The target is a PqqD family protein from Actinomycetes: MPVKPTAGVTAALLDDGRLELVSSTTGTRFRCDTVGAAMWIALRQHGGDVETAARTLAGAWESDPVNIRADLDVWVDELCDAGLVGATP

The starting binder is a nanobody, numbered sequentially along its chain: QVKLEESGGGLVQAGGSLRLSCAASGRTSSIRAMGWFRQTPGKERELVAAIIISNGNTHYADSVKGRFTISRDNAKSTVYLQMNSLKPEDTAVYYCAAKLKGEWNYYWGPGTQVTVSS

Backbone model:
């Protein structure tokens, strides 16, 4: 199931390469470092397909794709907990 | 911080089974995921299995799918790796790993040796 931003979430790439996600619904602001920014970008480039995003990141980082997939799932879980993405709304 | 202690390693014949345990202590409420990596001399640590604490979702290396099962004790910050149908190529030091909220680096246990004889 693709990972999608919840309604009202916007993303901004900051000057230092970090990413800020803001929910207009809850007012939540979530800043992530360059790793998180790359993960978000890969998800958006692949329509929220976690498997494809993980393979793309693993290739770019010359890393084990199973490990990158597990790391991406952990990060998506953190975003879900913050109300910024989900399999619902 | 978080401290991880592995147990259950040892010597076993091919085709046998072992069960590894990892107990976490310290800032355990911040743990988002736990898992197992393994390493042989001259190679990088590789992910064997991981479990996401909040939802129980699991990930496995292709080489262990169907043979290894990761699980956790809901009442304790302890994870297990049930290793069945062991092969000599499973011989490695097995490290427990934890990933905490907001951090990319893993916390590691000291490791436990698993040796599978043919």

All structures and effects reported here come from computation, and none from experiment.

The first round combines T28I, H59L and G102R, and the predicted verdict is strongly detrimental. In the starting binder, Thr28 of CDR1 has no stable contact, His59 of CDR2 lies against target Arg69, Ala70 and Asp73 and hydrogen-bonds to the last, and the Gly102 backbone in CDR3 bonds to target Glu78. The variant cannot be placed reliably, so the loss cannot be traced to one swap. The starting design remains the parent sequence, the running best on which each round builds.

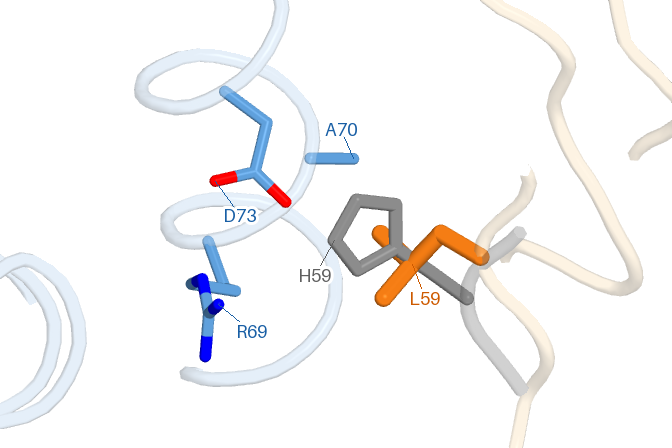
H59L beside target Arg69, Ala70 and Asp73, with the old side chain gray, the new one orange and target residues blue. Throughout, dashed lines are the polar contacts of just the one model drawn; the text follows the consensus of the predictions, so the two can differ.

For this binder, W104E is predicted to hinder binding severely. Trp104 of CDR3 rests on target Asp33, Val35, Met39 and Trp75 and hydrogen-bonds to Asp33. Glutamate yields no dependable complex, probably because it removes a large ring from a mostly hydrophobic patch and puts a negative charge beside an aspartate.

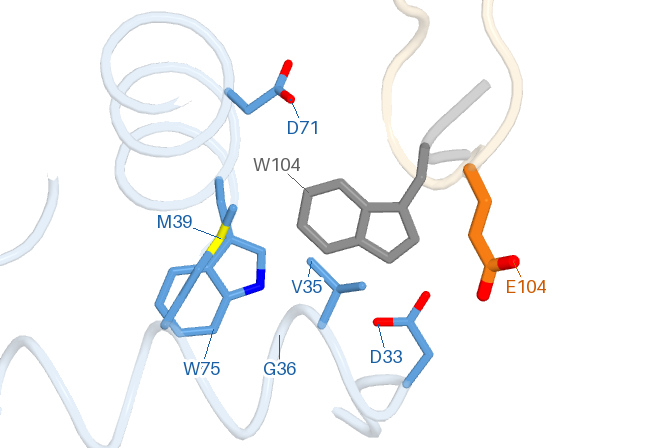
W104E among target Asp33, Val35, Met39 and Trp75.

Modelled binding under N55L, K99P and G102F is greatly impaired. Binder Asn55 in CDR2 only grazes target Asp77, whereas Lys99 in CDR3 forms a salt bridge with target Asp71 and Gly102 supplies its backbone bond. Proline cannot keep the bridge and may distort the loop, but no reliable structure emerges to separate the three effects.

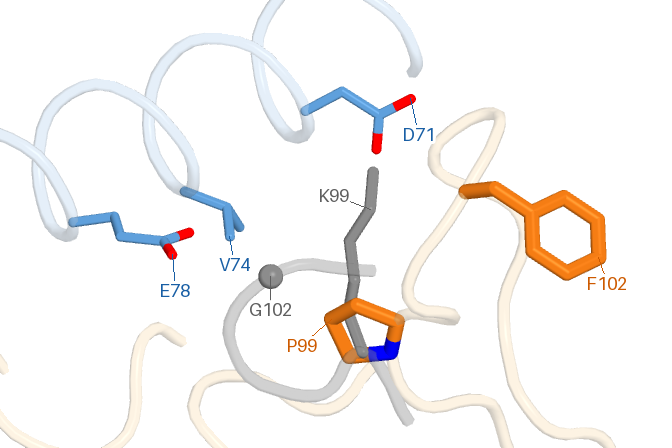
G102F and K99P, overlaid on the parent pose, near target Asp71, Val74 and Glu78.

The K99R, G102S and Y106L variant is computed to be highly detrimental, and its position on the target is uncertain. In the parent sequence, Tyr106 of CDR3 hydrogen-bonds to target Asn67 and Asp71, which a leucine side chain cannot do. Arginine keeps the charge at binder position 99 but changes its reach, and serine restricts the backbone at 102, so any of the three may contribute.

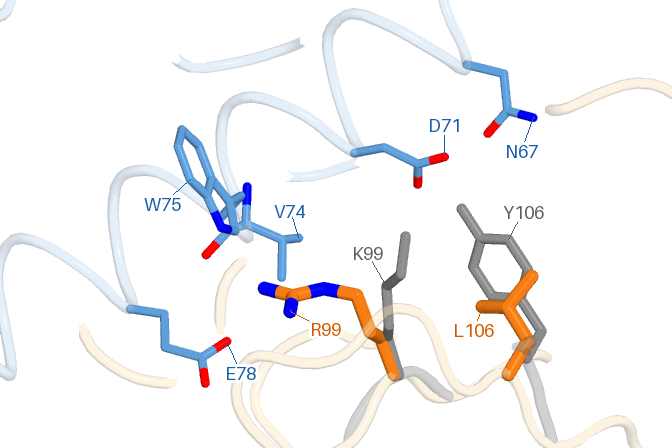
Y106L and K99R, overlaid on the parent pose, near target Asn67, Asp71 and Val74.

Together, S30R, S54R and G102R are predicted to help binding. In CDR2, the hydrogen bond from Ser54 to target Asp77 becomes a salt bridge from Arg54, which also lies along target Asp77 and Asp81. Binder Arg102 keeps the backbone bond to target Glu78 and adds contact with Phe30, while position 30 of the binder has no lasting contact before or after. Long, positive side chains plausibly suit this acidic helical face, although no swap is tested alone. All three enter the parent sequence.

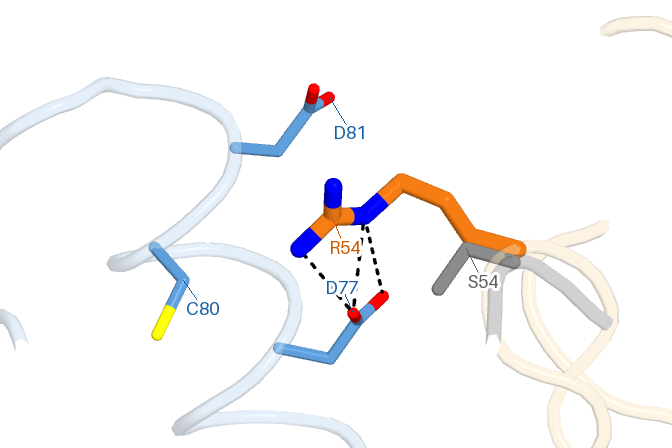
S54R beside target Asp77, Cys80 and Asp81.

Binding under R32E, R54H and Y106R is expected to be sharply impaired. Arg32 of CDR1 forms salt bridges with target Asp77, Glu78 and Asp81, so a glutamate there would face three like charges. The round also replaces the binder's Arg54 and Tyr106, both of which make polar contacts, and no credible bound arrangement results.

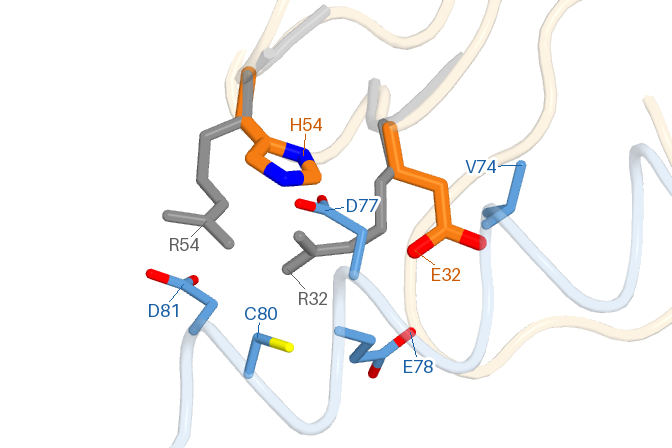
R32E and R54H, overlaid on the parent pose, facing target Asp77, Glu78 and Asp81.

For N55L, K101N and Y106D, the computed verdict is strongly detrimental. Binder Asn55 and Lys101 only brush target Asp77 and Glu78, respectively, so Tyr106 has the most contact to lose. Aspartate is shorter and could be repelled by target Asp71, though the variant's structure is too uncertain to confirm this.

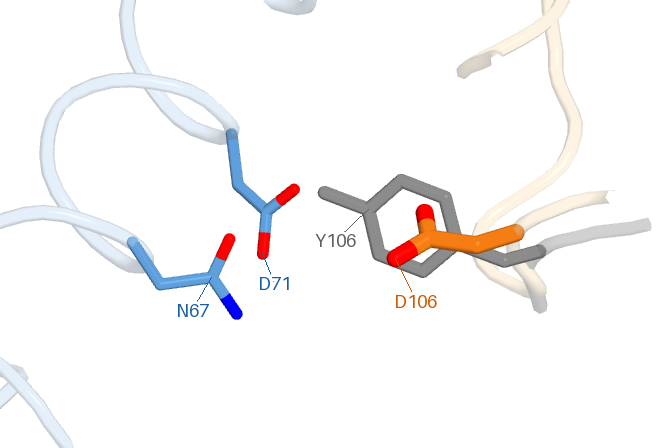
Y106D near target Asn67 and Asp71.

On this parent sequence, A33Q is predicted to hinder binding. Both alanine and glutamine at this CDR1 position touch target Val74, but neighbouring binder Arg32 loses its packing against Val74 and Glu78 and its salt bridge to Glu78. Binder Asn57 gains a hydrogen bond to target Asp73. In this setting, the larger side chain appears to disturb its neighbour without adding a contact of its own.

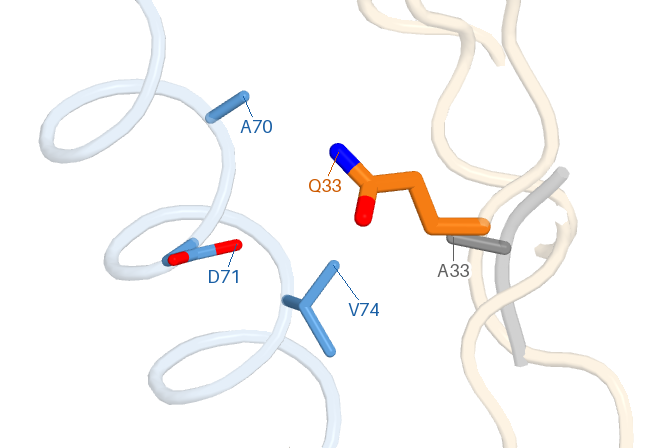
A33Q beside target Ala70, Asp71 and Val74.

Predicted binding under T28I is essentially preserved. Neither threonine nor isoleucine at this CDR1 position makes a persistent contact with the target, which fits the neutral result. The parent sequence keeps Thr28.

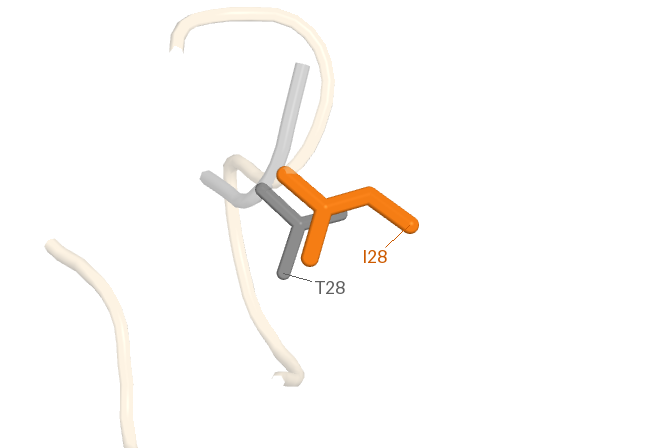
T28I, with no target residue near enough to be drawn.

The next round tests I52V, H59N and Y106F, and the modelled effect is severely detrimental. Ile52 of CDR2 sits against target Asp73, Val74 and Asp77, while binder His59 and Tyr106 supply hydrogen bonds. The swaps look mild, shortening two side chains and removing a hydroxyl, yet the complex is no longer well defined. Several small losses of fit may add up.

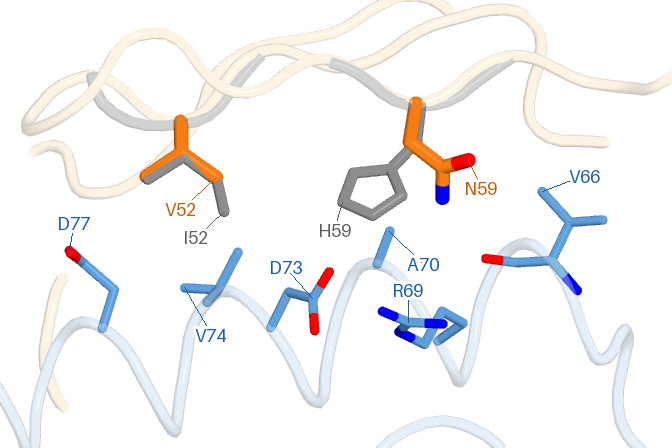
I52V and H59N, overlaid on the parent pose, near target Ala70, Asp73, Val74 and Asp77.

Combining R54N, R102N and Y106H is expected to hinder binding greatly. Binder Asn54 holds target Asp77 by a hydrogen bond in place of a salt bridge and no longer reaches Asp81. Binder Asn102 keeps the backbone bond to target Glu78 but loses Phe30, and His106 scarcely reaches target Asn67 and Asp71. The bridge from binder Arg32 to Glu78 also disappears, so the interface thins at several points at once.

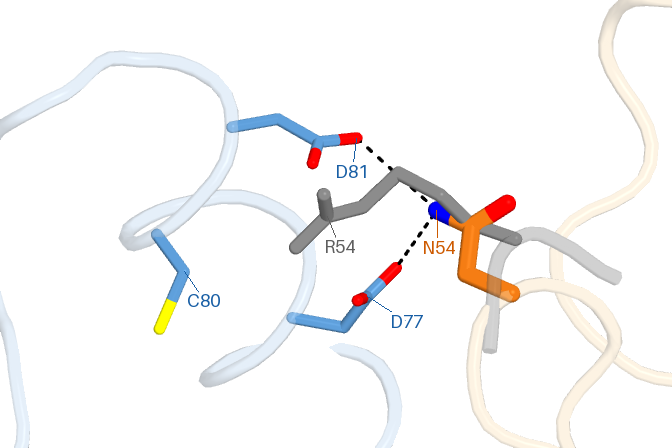
R54N beside target Asp77, Cys80 and Asp81.

Computed binding under A33M, I52P and H59Y is impaired. Binder Met33 adds contact with target Ala70, Tyr59 keeps the hydrogen bond to target Asp73, and Arg54 gains a bridge to target Asp81. However, binder Pro52 retains only Val74 of the three target residues that isoleucine covers, and framework Phe37 loses target Asn67. The lost packing may outweigh the gains.

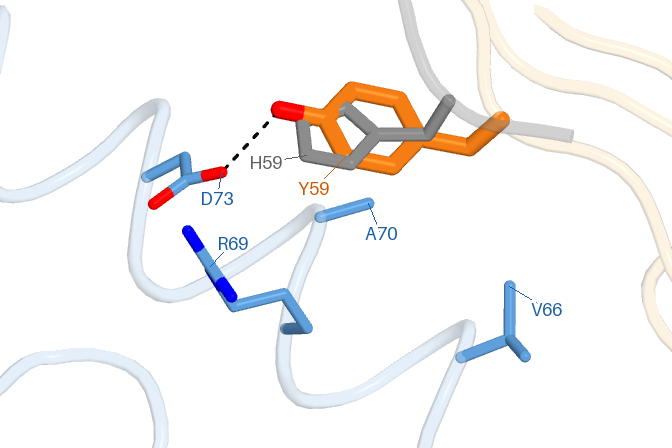
H59Y near target Val66, Arg69, Ala70 and Asp73.

The R32E, R54G and W104L variant is predicted to be highly detrimental and has no trustworthy bound structure. Both binder arginines that face the target's acidic cluster are gone, one replaced by a negative charge. Leucine keeps binder position 104 hydrophobic but offers less surface than tryptophan and no side-chain hydrogen bond to target Asp33. Charge pairing and packing probably both suffer.

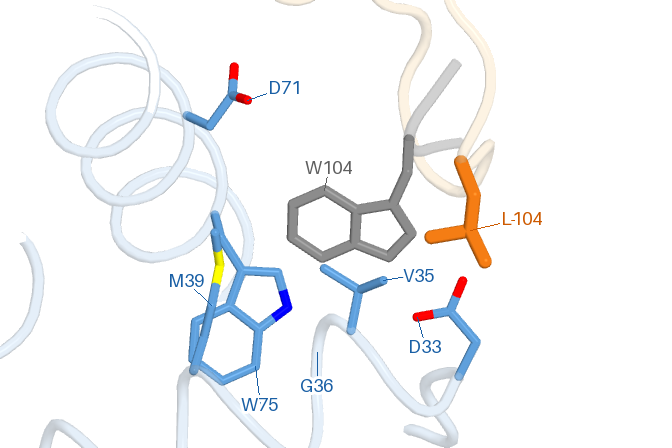
W104L, overlaid on the parent pose, among target Asp33, Val35, Met39 and Trp75.

For this binder, N55S, H59E and K101D are modelled as hindering binding severely. Binder His59 bonds to target Asp73 and Lys101 lies at the edge of target Glu78, so two of the swaps would set a carboxylate near another. Repulsion is a reasonable inference, although the variant cannot be positioned with confidence.

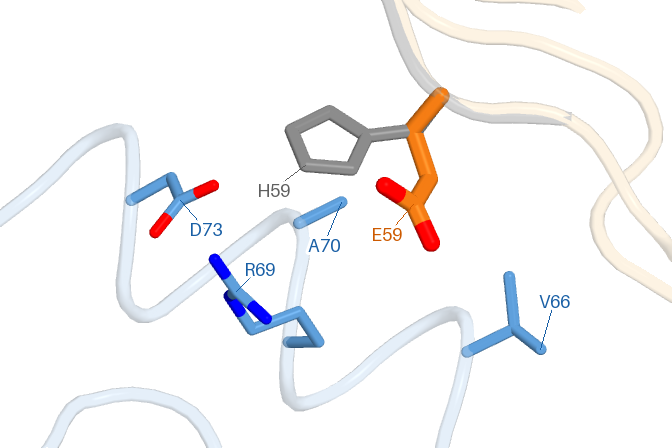
H59E, overlaid on the parent pose, near target Arg69, Ala70 and Asp73.

Binding under R32E, R54N and W104H is predicted to be heavily impaired, with no settled complex. The salt bridges of binder Arg32 and Arg54 again cannot form. Histidine keeps a ring at binder position 104, but it is smaller and more polar than tryptophan and probably covers target Val35, Met39 and Trp75 less well. Its share of the loss is unknown.

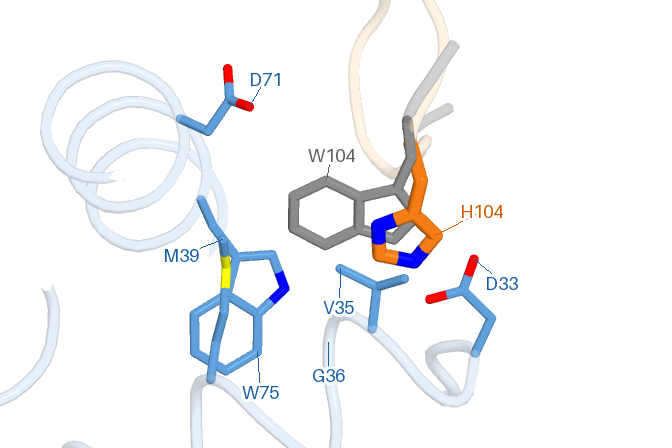
W104H, overlaid on the parent pose, among target Asp33, Val35, Met39 and Trp75.

For N55L alone, the computed verdict is beneficial. Binder Leu55 rests against target Asp77, which asparagine only skims. Nearby in CDR2, Ile52 gains target Ala70, Arg54 bridges to target Asp81 and Asn57 bonds to target Asp73. In exchange, binder Arg32 loses target Glu78 and Ile52 loses Asp77. The benefit may reflect a resettling of the loop as much as the leucine's own contact. N55L joins the parent sequence, despite having appeared in two unfavorable combinations.

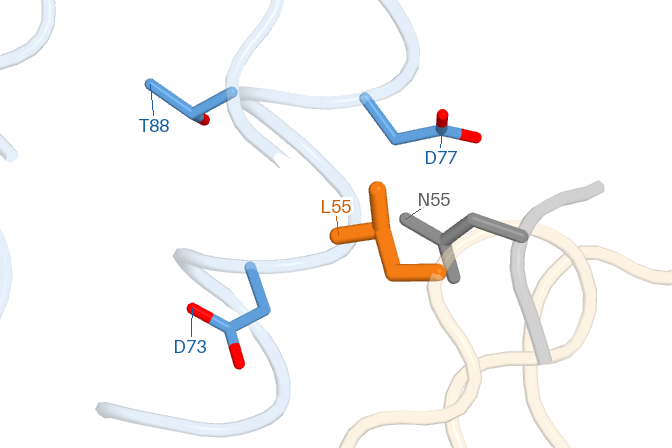
N55L near target Asp73, Asp77 and Thr88.

The swaps N57F, K99Y and R102E are expected to hinder binding strongly. In the parent sequence, Asn57 bonds to target Asp73, Lys99 pairs with target Asp71, and Arg102 contacts target Phe30, Glu78 and the Arg31 backbone. The variant has no reliable placement, plausibly because bulky rings displace two polar partners of aspartates while a negative charge arrives near Glu78.

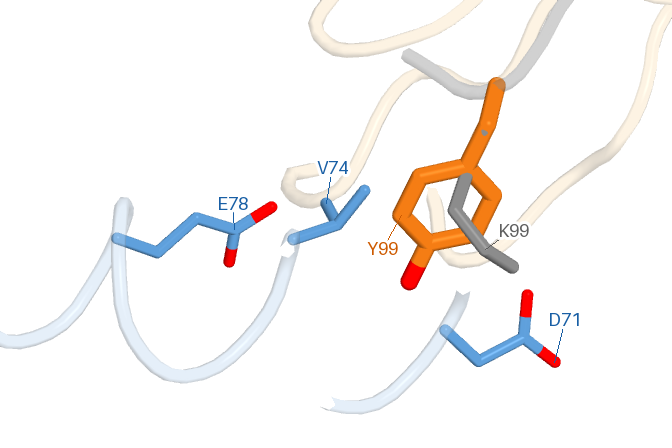
K99Y, overlaid on the parent pose, near target Asp71, Val74 and Glu78.

Predicted binding under T28I, A33Q and H59L is greatly improved. Binder Gln33 hydrogen-bonds to the backbone of target Ala70 and lies against Ala70 and Val74, where alanine hardly reaches Val74. Binder Leu59 gives up the bond to target Asp73 but adds Val66 to its contacts with Arg69 and Ala70, and Ile28 still has no stable partner. Elsewhere, binder Arg32 gains packing with target Glu78 and Asp81, and Ile52 trades target Ala70 for Asp77, while binder Leu47 and Leu55 ease away from target Asn67 and Asp77, respectively.

All three swaps enter the parent sequence. Because A33Q is unfavorable alone on an earlier parent, and H59L is part of the unfavorable first round, their value seems to depend on context. Gln33 and Leu59 may fit together around target Ala70, perhaps aided by Leu55, but no variant isolates this.

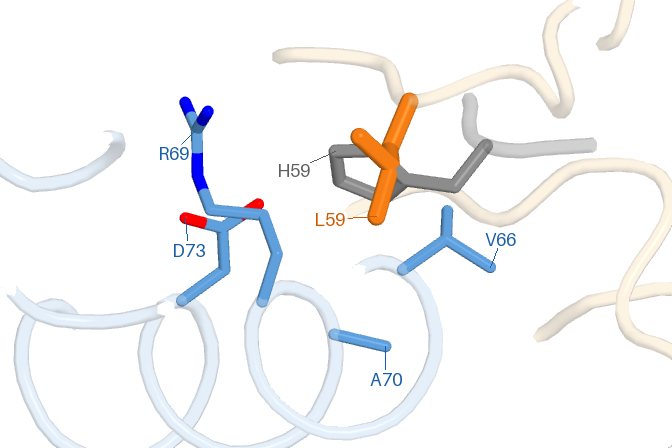
H59L beside target Val66, Arg69, Ala70 and Asp73.

The R54Y, L55I and L59W variant is computed to be severely detrimental, and no convincing complex forms. Tyrosine cannot reproduce the salt bridges from binder Arg54 to target Asp77 and Asp81, and tryptophan may be too large where Leu59 meets target Val66, Arg69 and Ala70. Binder Leu55 has little direct contact to lose, although isoleucine could alter the loop. The parent sequence is unchanged.

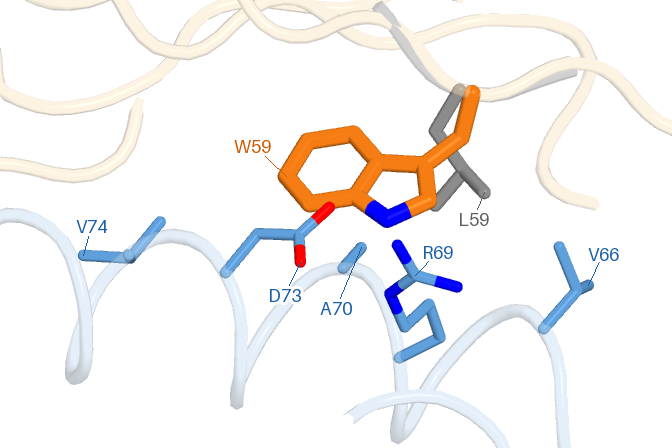
L59W, overlaid on the parent pose, near target Val66, Arg69 and Ala70.

The best design carries T28I, S30R, A33Q, S54R, N55L, H59L and G102R, has a confidently modelled interface and is predicted to bind far better than the start: QVKLEESGGGLVQAGGSLRLSCAASGRISRIRQMGWFRQTPGKERELVAAIIIRLGNTLYADSVKGRFTISRDNAKSTVYLQMNSLKPEDTAVYYCAAKLKREWNYYWGPGTQVTVSS

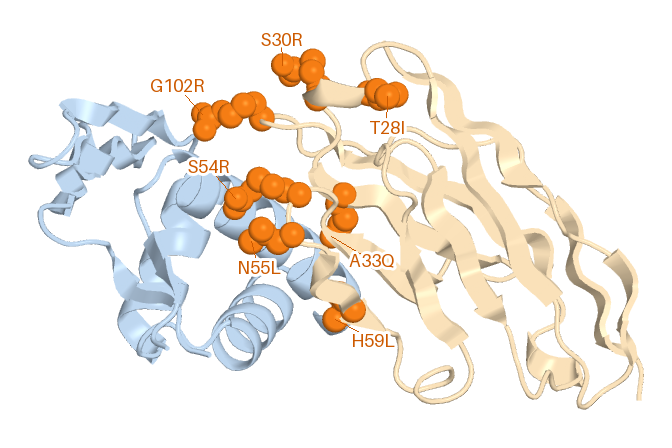
The final complex, with the target pale blue, the binder pale orange and the side chains that differ from the start as orange spheres.

The predictions favor a binder that meets this target's acidic helical face with long, positive side chains. Binder Arg32 and Arg54 pair with target Asp77 and Asp81, Lys99 with target Asp71, and Arg102 with target Glu78 while also reaching the strand at Phe30 and Arg31. They also favor a large aromatic at binder position 104, where tryptophan covers target Val35, Met39 and Trp75 and bonds to Asp33. Medium-sized aliphatic residues, binder Leu47, Ile52 and Leu59, cover the surface around target Val66, Ala70 and Val74, and glutamine at binder position 33 is favored in the company of Leu55 and Leu59. Binder Tyr106 is best retained: its bonds to target Asn67 and Asp71 appear only in earlier models, but every combination that replaces it fares far worse. Binder positions 28 and 30 show no steady role at the interface.

The predictions disfavor new acidic residues facing the target, loss of Trp104, and combinations that remove the salt-bridging side chains. Most of these preferences rest on grouped swaps, and a swap that fares poorly in one background can still belong to a better design in another.